# Shaping a nanobody interface against a DUF2255 family protein

The starting design is a nanobody that rests all three of its binding loops on a DUF2255 family protein from Actinomycetes. All structures and outcomes here come from computational prediction rather than measurement, so real binding may differ.

Target sequence: MTPEELTLVCAAEELEIAARRWTPIWVVCVGAHPYVRSWYRRDTGWFAHVLKAGRAAVRVPGLQIDVTVEDIGALPAGLRSDIDAAYRTKYGRYGAGGVGPMVTDAAAATTLRLS

Starting nanobody: EVQLVESGGGLVQPGGSLRLSCAASGFDFSLYSMSWVRQAPGKGLEWIGRIGALGSAFYNPSLKSLVTISRDNSKNTLYLQMNSLRAEDTATYYCARHYLPPGSGDDDTPEYWGQGTTVTVSS

A model of the two together, with the target as the first chain:
């Protein structure tokens, strides 16, 4: 992923990921990597589809690229904390009811790294 | 209670244009992604497009050149502009509200639906 591509992905309100269909999801960036989560399910839907494939097409306004998908599951505590903070910073306008589900232990276990 | 009320449907000639509206109430419209979906008589649901809370829109590729989705958060209103209408565009048109966060439900299947407004394209 080029620096220009990373900038567009990280700035986007939502990222669409190609599973059975284009599915909009939230995206945050820590360091040089975007991260995405499925807050309630690992075994169905877009998450299971892209995890099984190990890669997916993603798109944001002005960009569509293919990425490698890595399940980083049991995150190191520091990275977990940084990703949680990125969600709270980027999506805090949605309130505790919106962003809260994304920063639970269950949601963190669904963390995928895109590259 | 969440309410979504579509309007602007009716009879239109082939080649014509139409703008549909969806009035939203009972929730903070400015926080939610919204969709337009249609159902032709005897057919399944066909997704037209989705617009994020801040106005980023994504479209069904087969309809992208014919439709524009917009929103006015100050008026709690979602819009669908349709151009170059054909007989196959005859359908009931629904606005729908997605879950928060996006991607929830069955791959971002909308949570609430309006009653629909009927568009008939006939010469």
């Amino acid at each position: 992923m080029t620096p220009e591509e990373l900038t567009l992905v990280c700035a986007a309100e939502e990222l669409e990921i190609a599973a059975r269909r284009w599915t909009p999801i939230w995206v945050v960036c820590v360091g040089a990597h975007p991260y995405v989560r499925s807050w309630y399910r690992r075994d169905t839907g877009w998450f299971a589809h892209v995890l099984k494939a190990g890669r997916a097409a993603v798109r944001v306004p002005g960009l569509q690229i293919d990425v490698t998908v890595e399940d980083i599951g049991a995150l190191p505590a520091g990275l977990r904390s940084d990703i949680d903070a990125a969600y709270r910073t980027k999506y805090g306008r949605y309130g505790a009811g919106g962003v809260g589900p994304m920063v639970t232990d269950a949601a963190a276990a669904t963390t995928l790294r895109l590259s | 209670e969440v309410q979504l009320v579509e309007s602007g449907g009716g009879l239109v000639q082939p080649g014509g244009s139409l703008r549909l509206s969806c009035a939203a109430s009972g929730f903070d419209f400015s926080l939610y992604s919204m969709s337009w979906v249609r159902q032709a008589p005897g057919k399944g649901l066909e997704w037209i497009g989705r617009i994020g809370a801040l106005g980023s829109a994504f479209y069904n590729p087969s309809l992208k050149s014919l439709v524009t989705i917009s929103r006015d958060n100050s008026k709690n209103t979602l819009y669908l502009q349709m151009n170059s209408l054909r007989a196959e565009d005859t359908a009931t048109y629904y606005c729908a509200r997605h879950y928060l966060p996006p991607g929830s439900g069955d791959d971002d299947t909308p949570e609430y639906w309006g009653q629909g407004t009927t568009v008939t394209v006939s010469s």

Numbering is sequential along each chain, with no antibody scheme. In CDR1, Leu31 lies against target Tyr94, and in CDR2, Arg50 forms a salt bridge with target Glu14. CDR3 sets Pro101 and Pro102 on a hydrophobic patch around target Trp26, while its Gly103 makes a backbone-to-backbone hydrogen bond with target Pro24. Further along, binder Asp107 reaches target Arg20 and Arg21.

Each design adds mutations to the incumbent, the best nanobody so far, and is compared with it. Mutations carry forward only when a design becomes the incumbent.

## The CDR3 core and its flanks

What happens with P101I, in the middle of CDR3?

Result: The design is predicted to bind better and becomes the incumbent. The proline touched target Trp26, Trp39 and Met102; isoleucine keeps both tryptophans and trades the methionine for target Gly98 and Pro101. Its branched hydrocarbon probably fills the space between the tryptophans and that helix more fully.

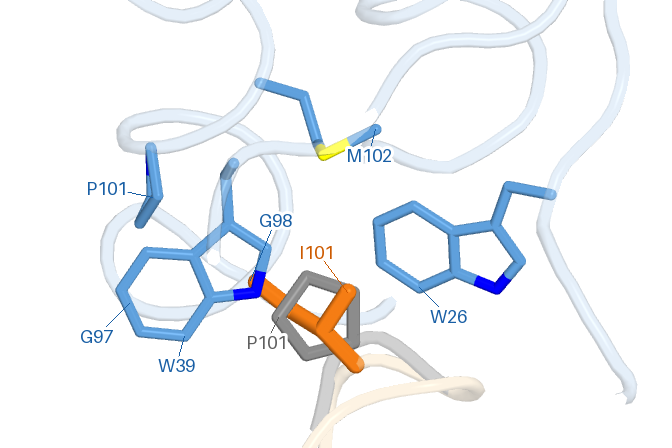
P101I is shown near target Trp26, Trp39 and Pro101, with the old side chain gray, the new one orange and target residues blue. Dashes in these pictures mark polar contacts in a single prediction; the discussion ignores those that don't recur across predictions.

How does G52A+F58W+S104Y, spanning CDR2 and CDR3, compare?

Result: The modelled interface improves, making this the incumbent. Ala52 gains contact with target Glu13, and Trp58 extends beyond target Glu16 to Arg59, Val60 and Pro61. Tyr104 gives up serine's hydrogen bond to target Trp39 but lies against both Trp39 and Tyr40. Broader packing plausibly helps, though the credit cannot be divided here.

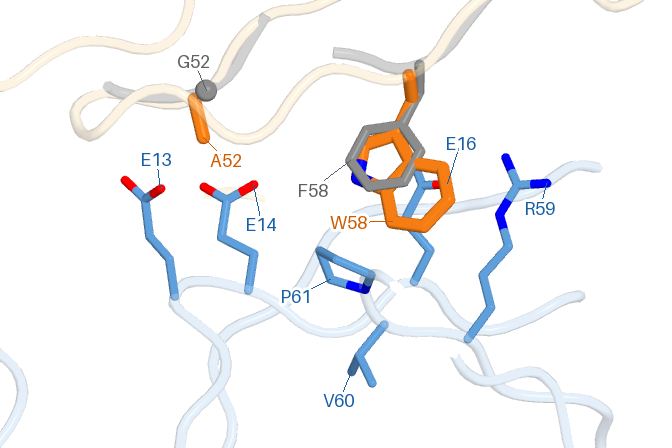
F58W and G52A appear with target Glu13, Glu16, Arg59, Val60 and Pro61.

What follows from A57V+D107E+D108N, in CDR2 and late CDR3?

Result: Predicted affinity is about the same, so the incumbent stays. Binder position 57 has no lasting contact either way, and Asn108 meets target Pro24 as aspartate did. Glu107 only grazes target Arg21, losing a backbone hydrogen bond, which a new salt bridge from binder Arg50 to target Glu16 may offset.

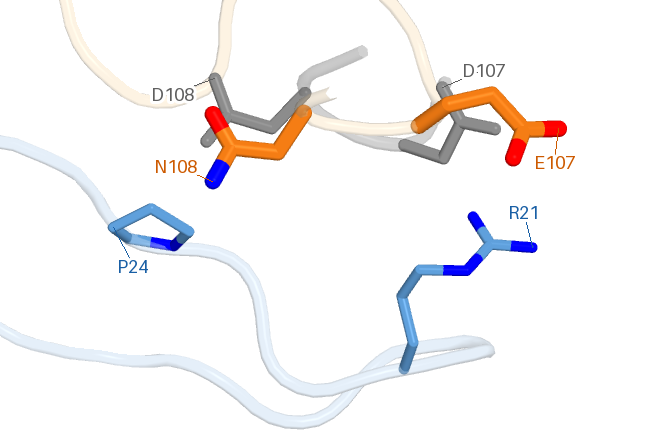
D108N and D107E are drawn with target Arg21 and Pro24.

## Target Glu14 and the aromatic patch

What does S33N+R50N+D106S, with a mutation in each loop, do?

Result: It is predicted to bind far worse, and no reliable placement emerges. In the incumbent, Ser33 and Arg50 both engage target Glu14, while Asp106 hydrogen-bonds to the backbone of target Gly45. Removing arginine's complementary charge is a plausible cause, but is not isolated.

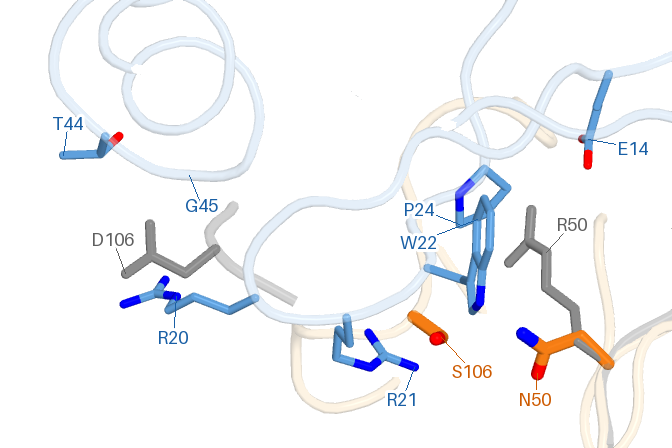
D106S and R50N are laid onto the incumbent's pose near target Glu14, Pro24 and Gly45.

How does S33D+Y99A+I101V fare in CDR1 and CDR3?

Result: Predicted affinity is lower. Asp33 replaces a hydrogen bond to target Glu14 with a nearby like charge, which probably repels it. The shorter Val101 no longer reaches target Pro101. Neither tyrosine nor alanine at binder position 99 contacts the target consistently.

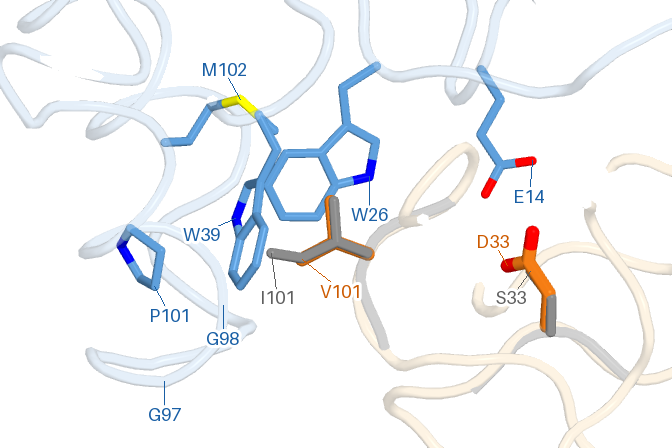
I101V and S33D are shown with target Glu14, Trp26, Trp39 and Pro101.

What is the effect of Y104I alone in CDR3?

Result: The design is inferior by the score. Isoleucine retains tyrosine's contact with target Trp39 but loses target Tyr40. Hydrophobicity alone seems insufficient here, where a long, flat ring can span both aromatic neighbours.

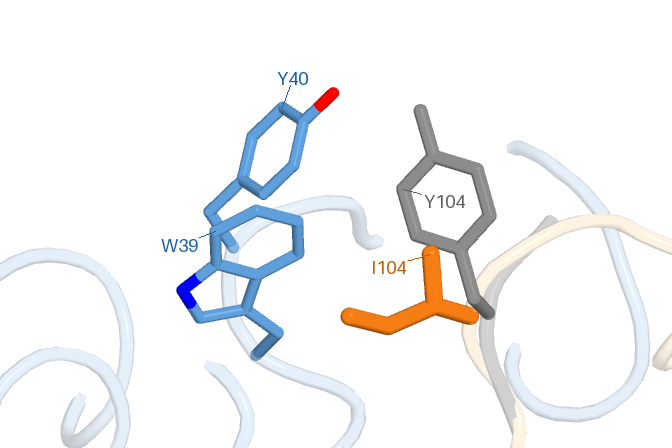
Y104I appears beside target Trp39 and Tyr40.

Where does S33Y+G55Y+I101N, across all three loops, stand?

Result: Predicted affinity is far lower, and the binding geometry is uncertain. Bulky rings replace Ser33, which bonded to target Glu14, and Gly55, which skimmed target Glu13. Asparagine puts a polar amide where isoleucine met the target's tryptophans. Crowding, lost hydrophobic packing or both could be responsible.

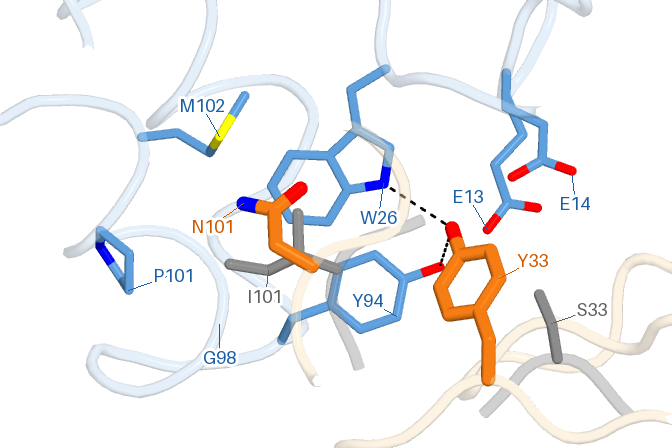
I101N and S33Y are drawn with target Glu13, Glu14, Trp26 and Pro101.

What comes of S30Q+I101L+P102L in CDR1 and CDR3?

Result: This design is far inferior by the score and cannot be placed with confidence. Binder Ser30 had bonded through its backbone to target Arg93, and Pro102 had nestled against target Glu14, Pro24, Ile25 and Trp26. Both leucines preserve hydrophobicity, so the loop may depend on isoleucine's shape or proline's rigidity.

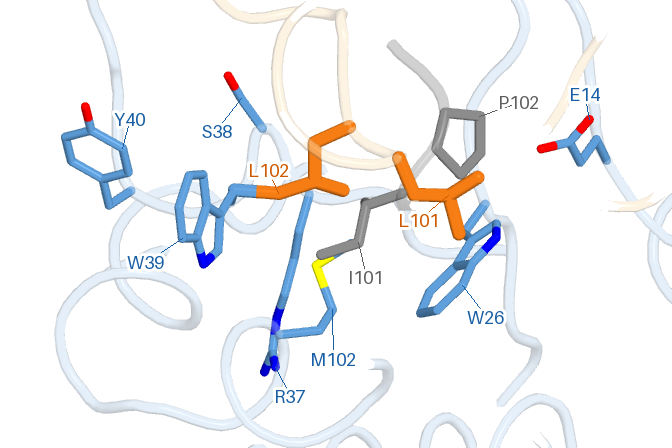
P102L and I101L appear with target Glu14, Trp26, Trp39 and Tyr40.

## CDR2 beside target Glu13

How does A53F change things?

Result: It is predicted to bind far worse. Like alanine, Phe53 makes a backbone hydrogen bond to target Glu13 and touches target Tyr94. Elsewhere, binder Leu31 loses target Arg93 while Ile101 gains target Met102. These modest shifts do not explain so large a drop, though the ring may be hard to accommodate.

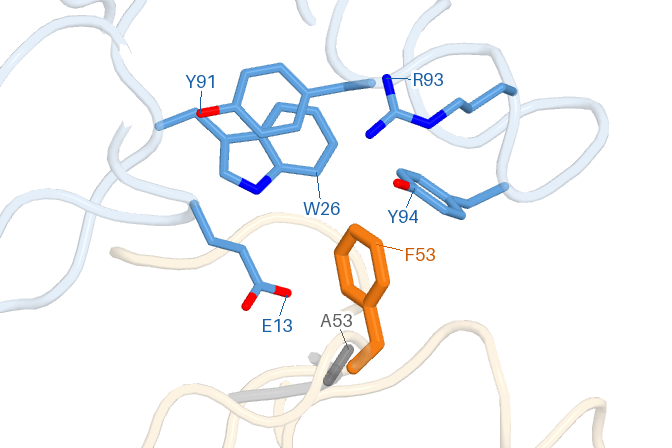
A53F is shown among target Glu13, Trp26, Arg93 and Tyr94.

What about A52L, one position earlier?

Result: The modelled interface deteriorates. Leucine touches target Glu14 as well as Glu13, but binder Ser33 and Ser56 lose their hydrogen bonds to those glutamates. The added hydrocarbon appears to displace polar partners that suit the carboxylates better.

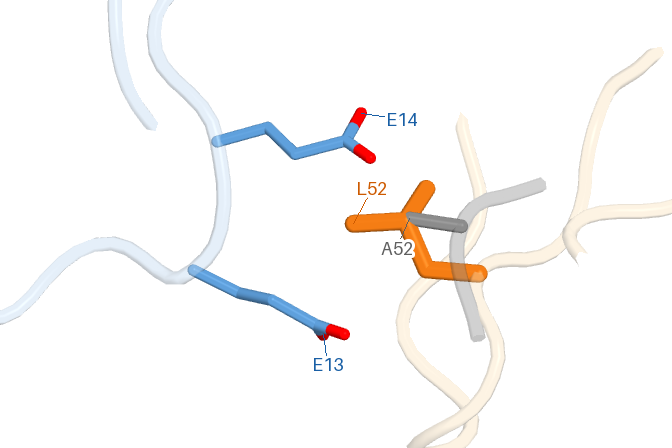
A52L is drawn beside target Glu13 and Glu14.

## The CDR3 backbone and the Arg21 edge

What happens with W58Q+I101Q+G103L in CDR2 and CDR3?

Result: Predicted affinity is much lower, with no dependable model of the complex. Polar glutamines replace Trp58, which lay along target Arg59 to Pro61, and Ile101, which met the target's tryptophans. Leucine adds bulk where glycine's backbone bonded to target Pro24. Any of these could contribute.

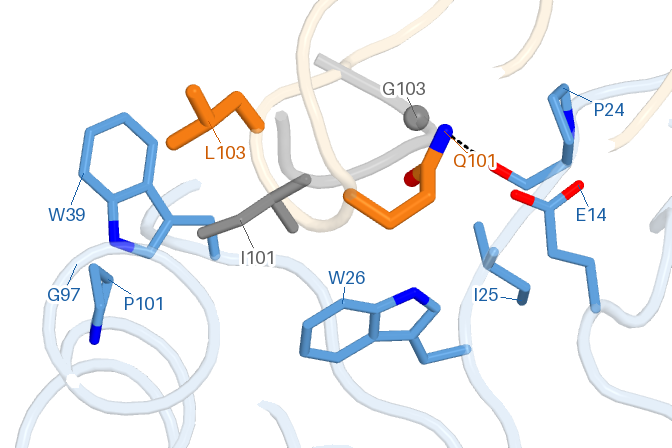
I101Q and G103L appear with target Pro24, Trp26 and Trp39.

How does Y99W+I101V+G103R, entirely within CDR3, compare?

Result: The modelled interface deteriorates sharply. Arg103 loses the backbone bond to target Pro24 and merely brushes target Trp39. Val101 lets go of target Trp39 and Pro101, and Trp99 finds no stable partner. Binder Pro102 also leaves target Glu14, suggesting that the loop sits less snugly.

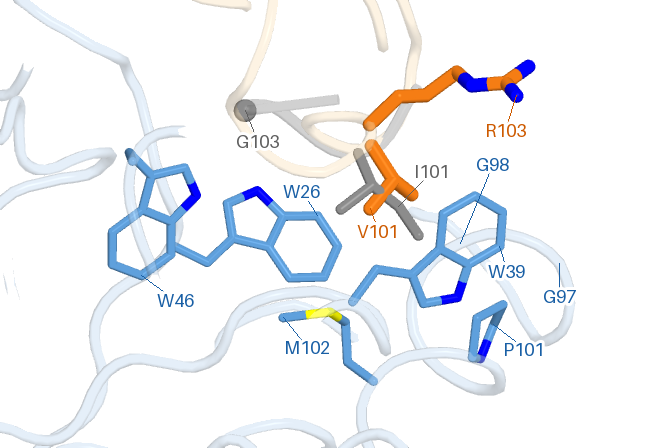
I101V and G103R are shown with target Trp26, Trp39, Trp46 and Gly98.

What does S33A+A57V+D107E, with a mutation in each loop, bring?

Result: Predicted affinity is higher, and this design becomes the incumbent. Glu107 exchanges a backbone hydrogen bond to target Arg21 for a salt bridge, perhaps through its longer reach. Ala33 gives up the bond to target Glu14, and Val57 has no persistent contact. A57V+D107E brought no gain alongside D108N, so the benefit seems to depend on the combination.

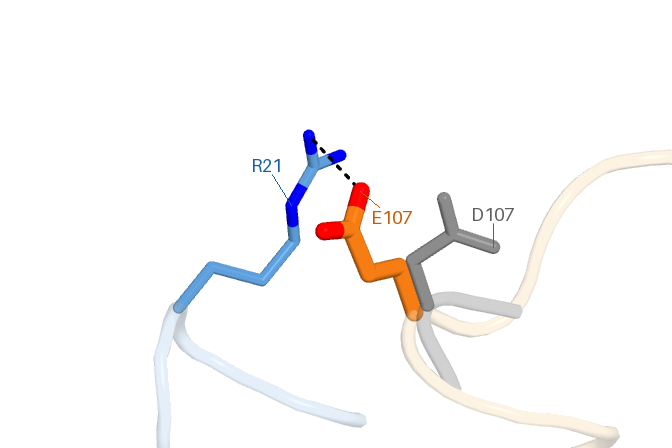
D107E is drawn beside target Arg21.

How does S30W+W58I+E107Y, around the interface's rim, fare?

Result: It is far inferior by the score. Trp30 leans on target Arg93 without serine's backbone bond, and Ile58 retains only target Glu16. Tyr107 spreads over target Ala19 to Arg21, Gly45 and Trp46, but forfeits the salt bridge. New CDR3 backbone bonds to target Trp46 apparently cannot compensate.

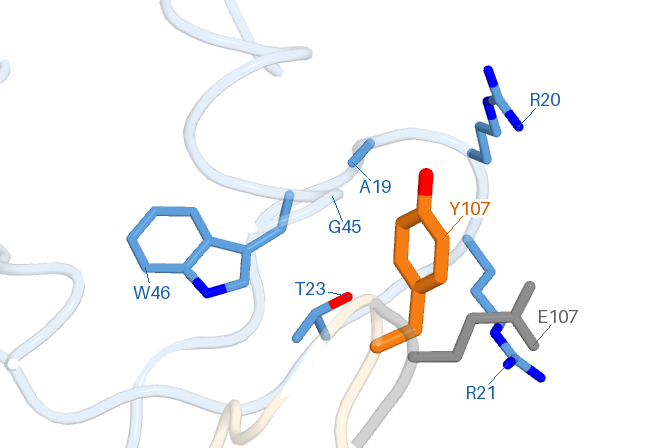
E107Y appears with target Ala19, Arg20, Arg21, Gly45 and Trp46.

What follows from R50H+G103A+E107T in CDR2 and CDR3?

Result: The nanobody is predicted to bind much worse, and its position is unresolved. The mutations remove the side chains that formed salt bridges with target Glu14 and Arg21. Alanine's methyl group may also hinder the backbone's approach to target Pro24, but the effects cannot be separated.

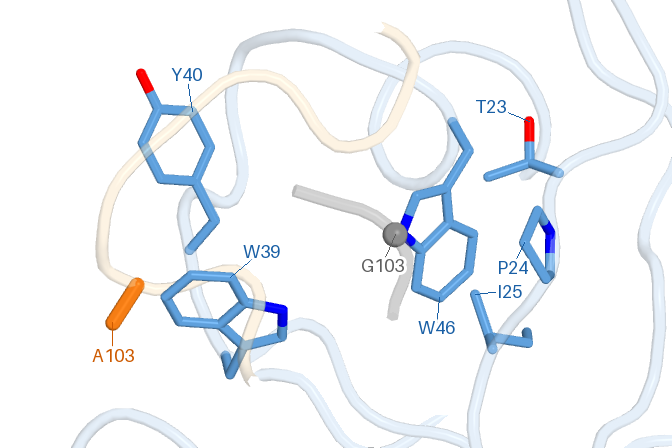
G103A is laid onto the incumbent's pose near target Pro24, Ile25 and Trp39.

## The Tyr94 side and the wider interface

What is the effect of L31V+L100W+Y104H in CDR1 and CDR3?

Result: The modelled interface deteriorates greatly. Val31 keeps target Tyr94 but loses Arg93, and His104 keeps target Trp39 but loses Tyr40. Trp100 touches only target Gly98, as leucine did, while binder Ile101 loses that contact. Packing seems to thin in several places at once.

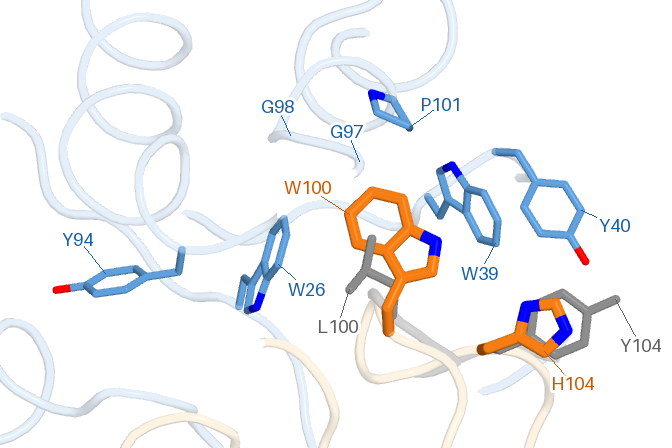
L100W and Y104H are shown with target Trp39, Tyr40, Tyr94 and Gly98.

Where does L31Y+Y99V+G105I, in the same loops, stand?

Result: Predicted affinity is far lower. Tyr31 stays on target Tyr94 and now hydrogen-bonds to the backbone of target Arg93. Binder positions 99 and 105 lose faint contacts with target Trp39 and Tyr40. The cost may be indirect: despite new bonds elsewhere in CDR3, Ile101 loses target Gly98 and Pro102 loses target Glu14.

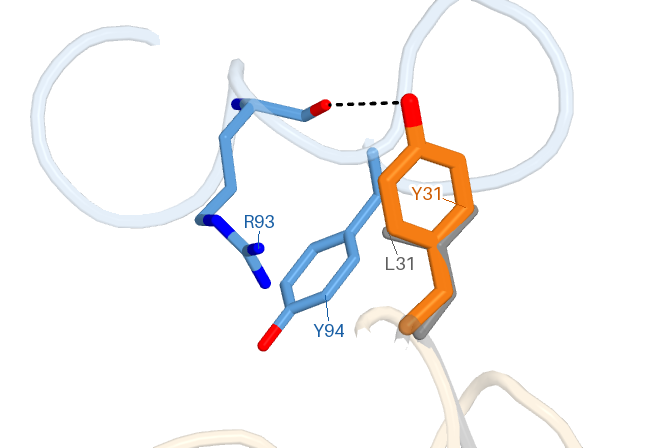
L31Y is drawn with target Arg93 and Tyr94.

What does W58F, restoring the starting residue in CDR2, do?

Result: The design is predicted to bind worse. Phenylalanine touches the same target residues, Glu16, Arg59, Val60 and Pro61, so the contacts alone do not explain it. Tryptophan's larger ring may cover them more completely.

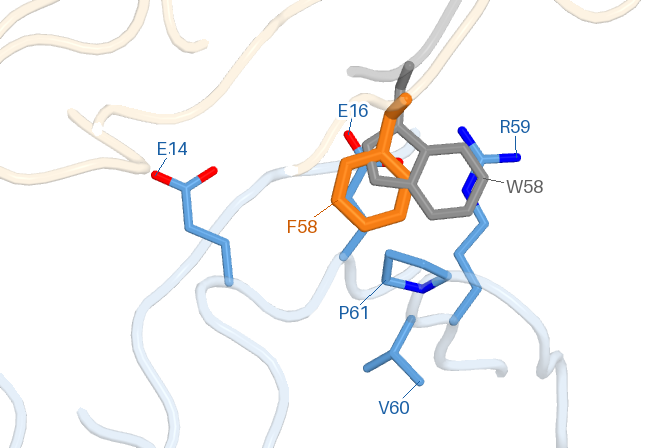
W58F appears with target Glu16, Arg59, Val60 and Pro61.

How does L31V+R50E+P102I, across all three loops, compare?

Result: By the score it is far inferior, and no trustworthy arrangement is found. Glu50 reverses the charge that paired with target Glu14, which would be expected to cause repulsion. Ile102 removes the proline ring that rested by target Trp26, and Val31 shortens the side chain that met target Arg93 and Tyr94.

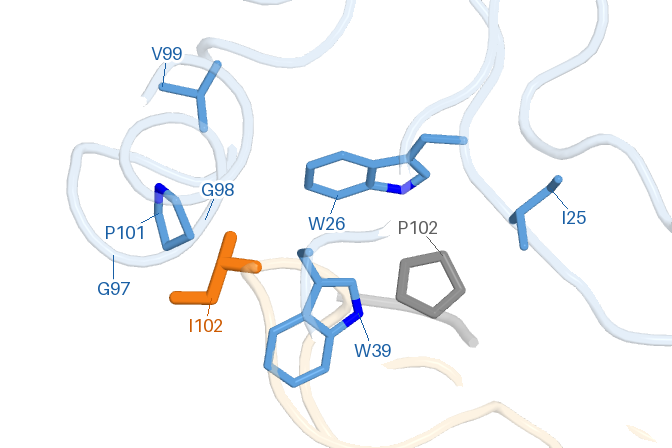
P102I is laid onto the incumbent's pose near target Ile25, Trp26 and Trp39.

## The whole interface

The best design carries S33A+G52A+A57V+F58W+P101I+S104Y+D107E. It is predicted to bind far better than the starting nanobody, and its interface is modelled with confidence.

Final nanobody: EVQLVESGGGLVQPGGSLRLSCAASGFDFSLYAMSWVRQAPGKGLEWIGRIAALGSVWYNPSLKSLVTISRDNSKNTLYLQMNSLRAEDTATYYCARHYLIPGYGDEDTPEYWGQGTTVTVSS

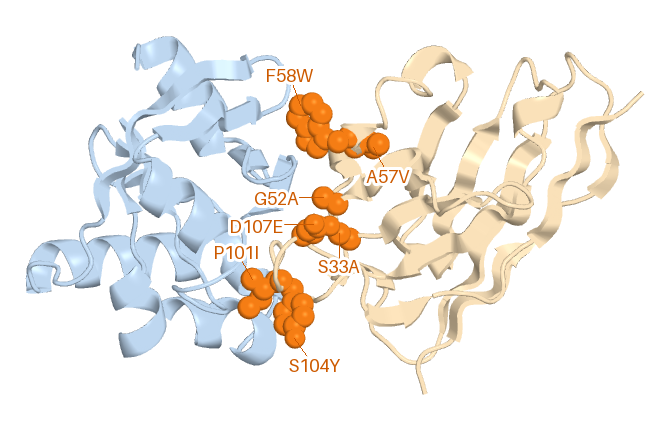
The final complex shows the target in pale blue and the binder in pale orange, with side chains that differ from the start as orange spheres.

The predictions favor a closely fitted hydrophobic CDR3 core: Ile101 against target Trp26 and Trp39, Pro102 over target Pro24 to Trp26, and Gly103 bonding to the target backbone. Large aromatics suit the flanks, with Tyr104 across target Trp39 and Tyr40, and Trp58 along target Arg59 to Pro61. Beside target Glu13, they favor the small Ala52 and Ala53. Arg50 and Glu107 complement the charges of target Glu14 and Arg21, while Leu31 covers target Arg93 and Tyr94.

Single mutations argue against bulk at binder positions 52 and 53, a smaller ring at 58, proline at 101 and isoleucine at 104. With less certainty, because the mutations came in groups, the predictions also disfavor acidic residues facing target Glu14, shorter or polar substitutes for binder Ile101, and replacement of binder Arg50, Pro102 or Gly103.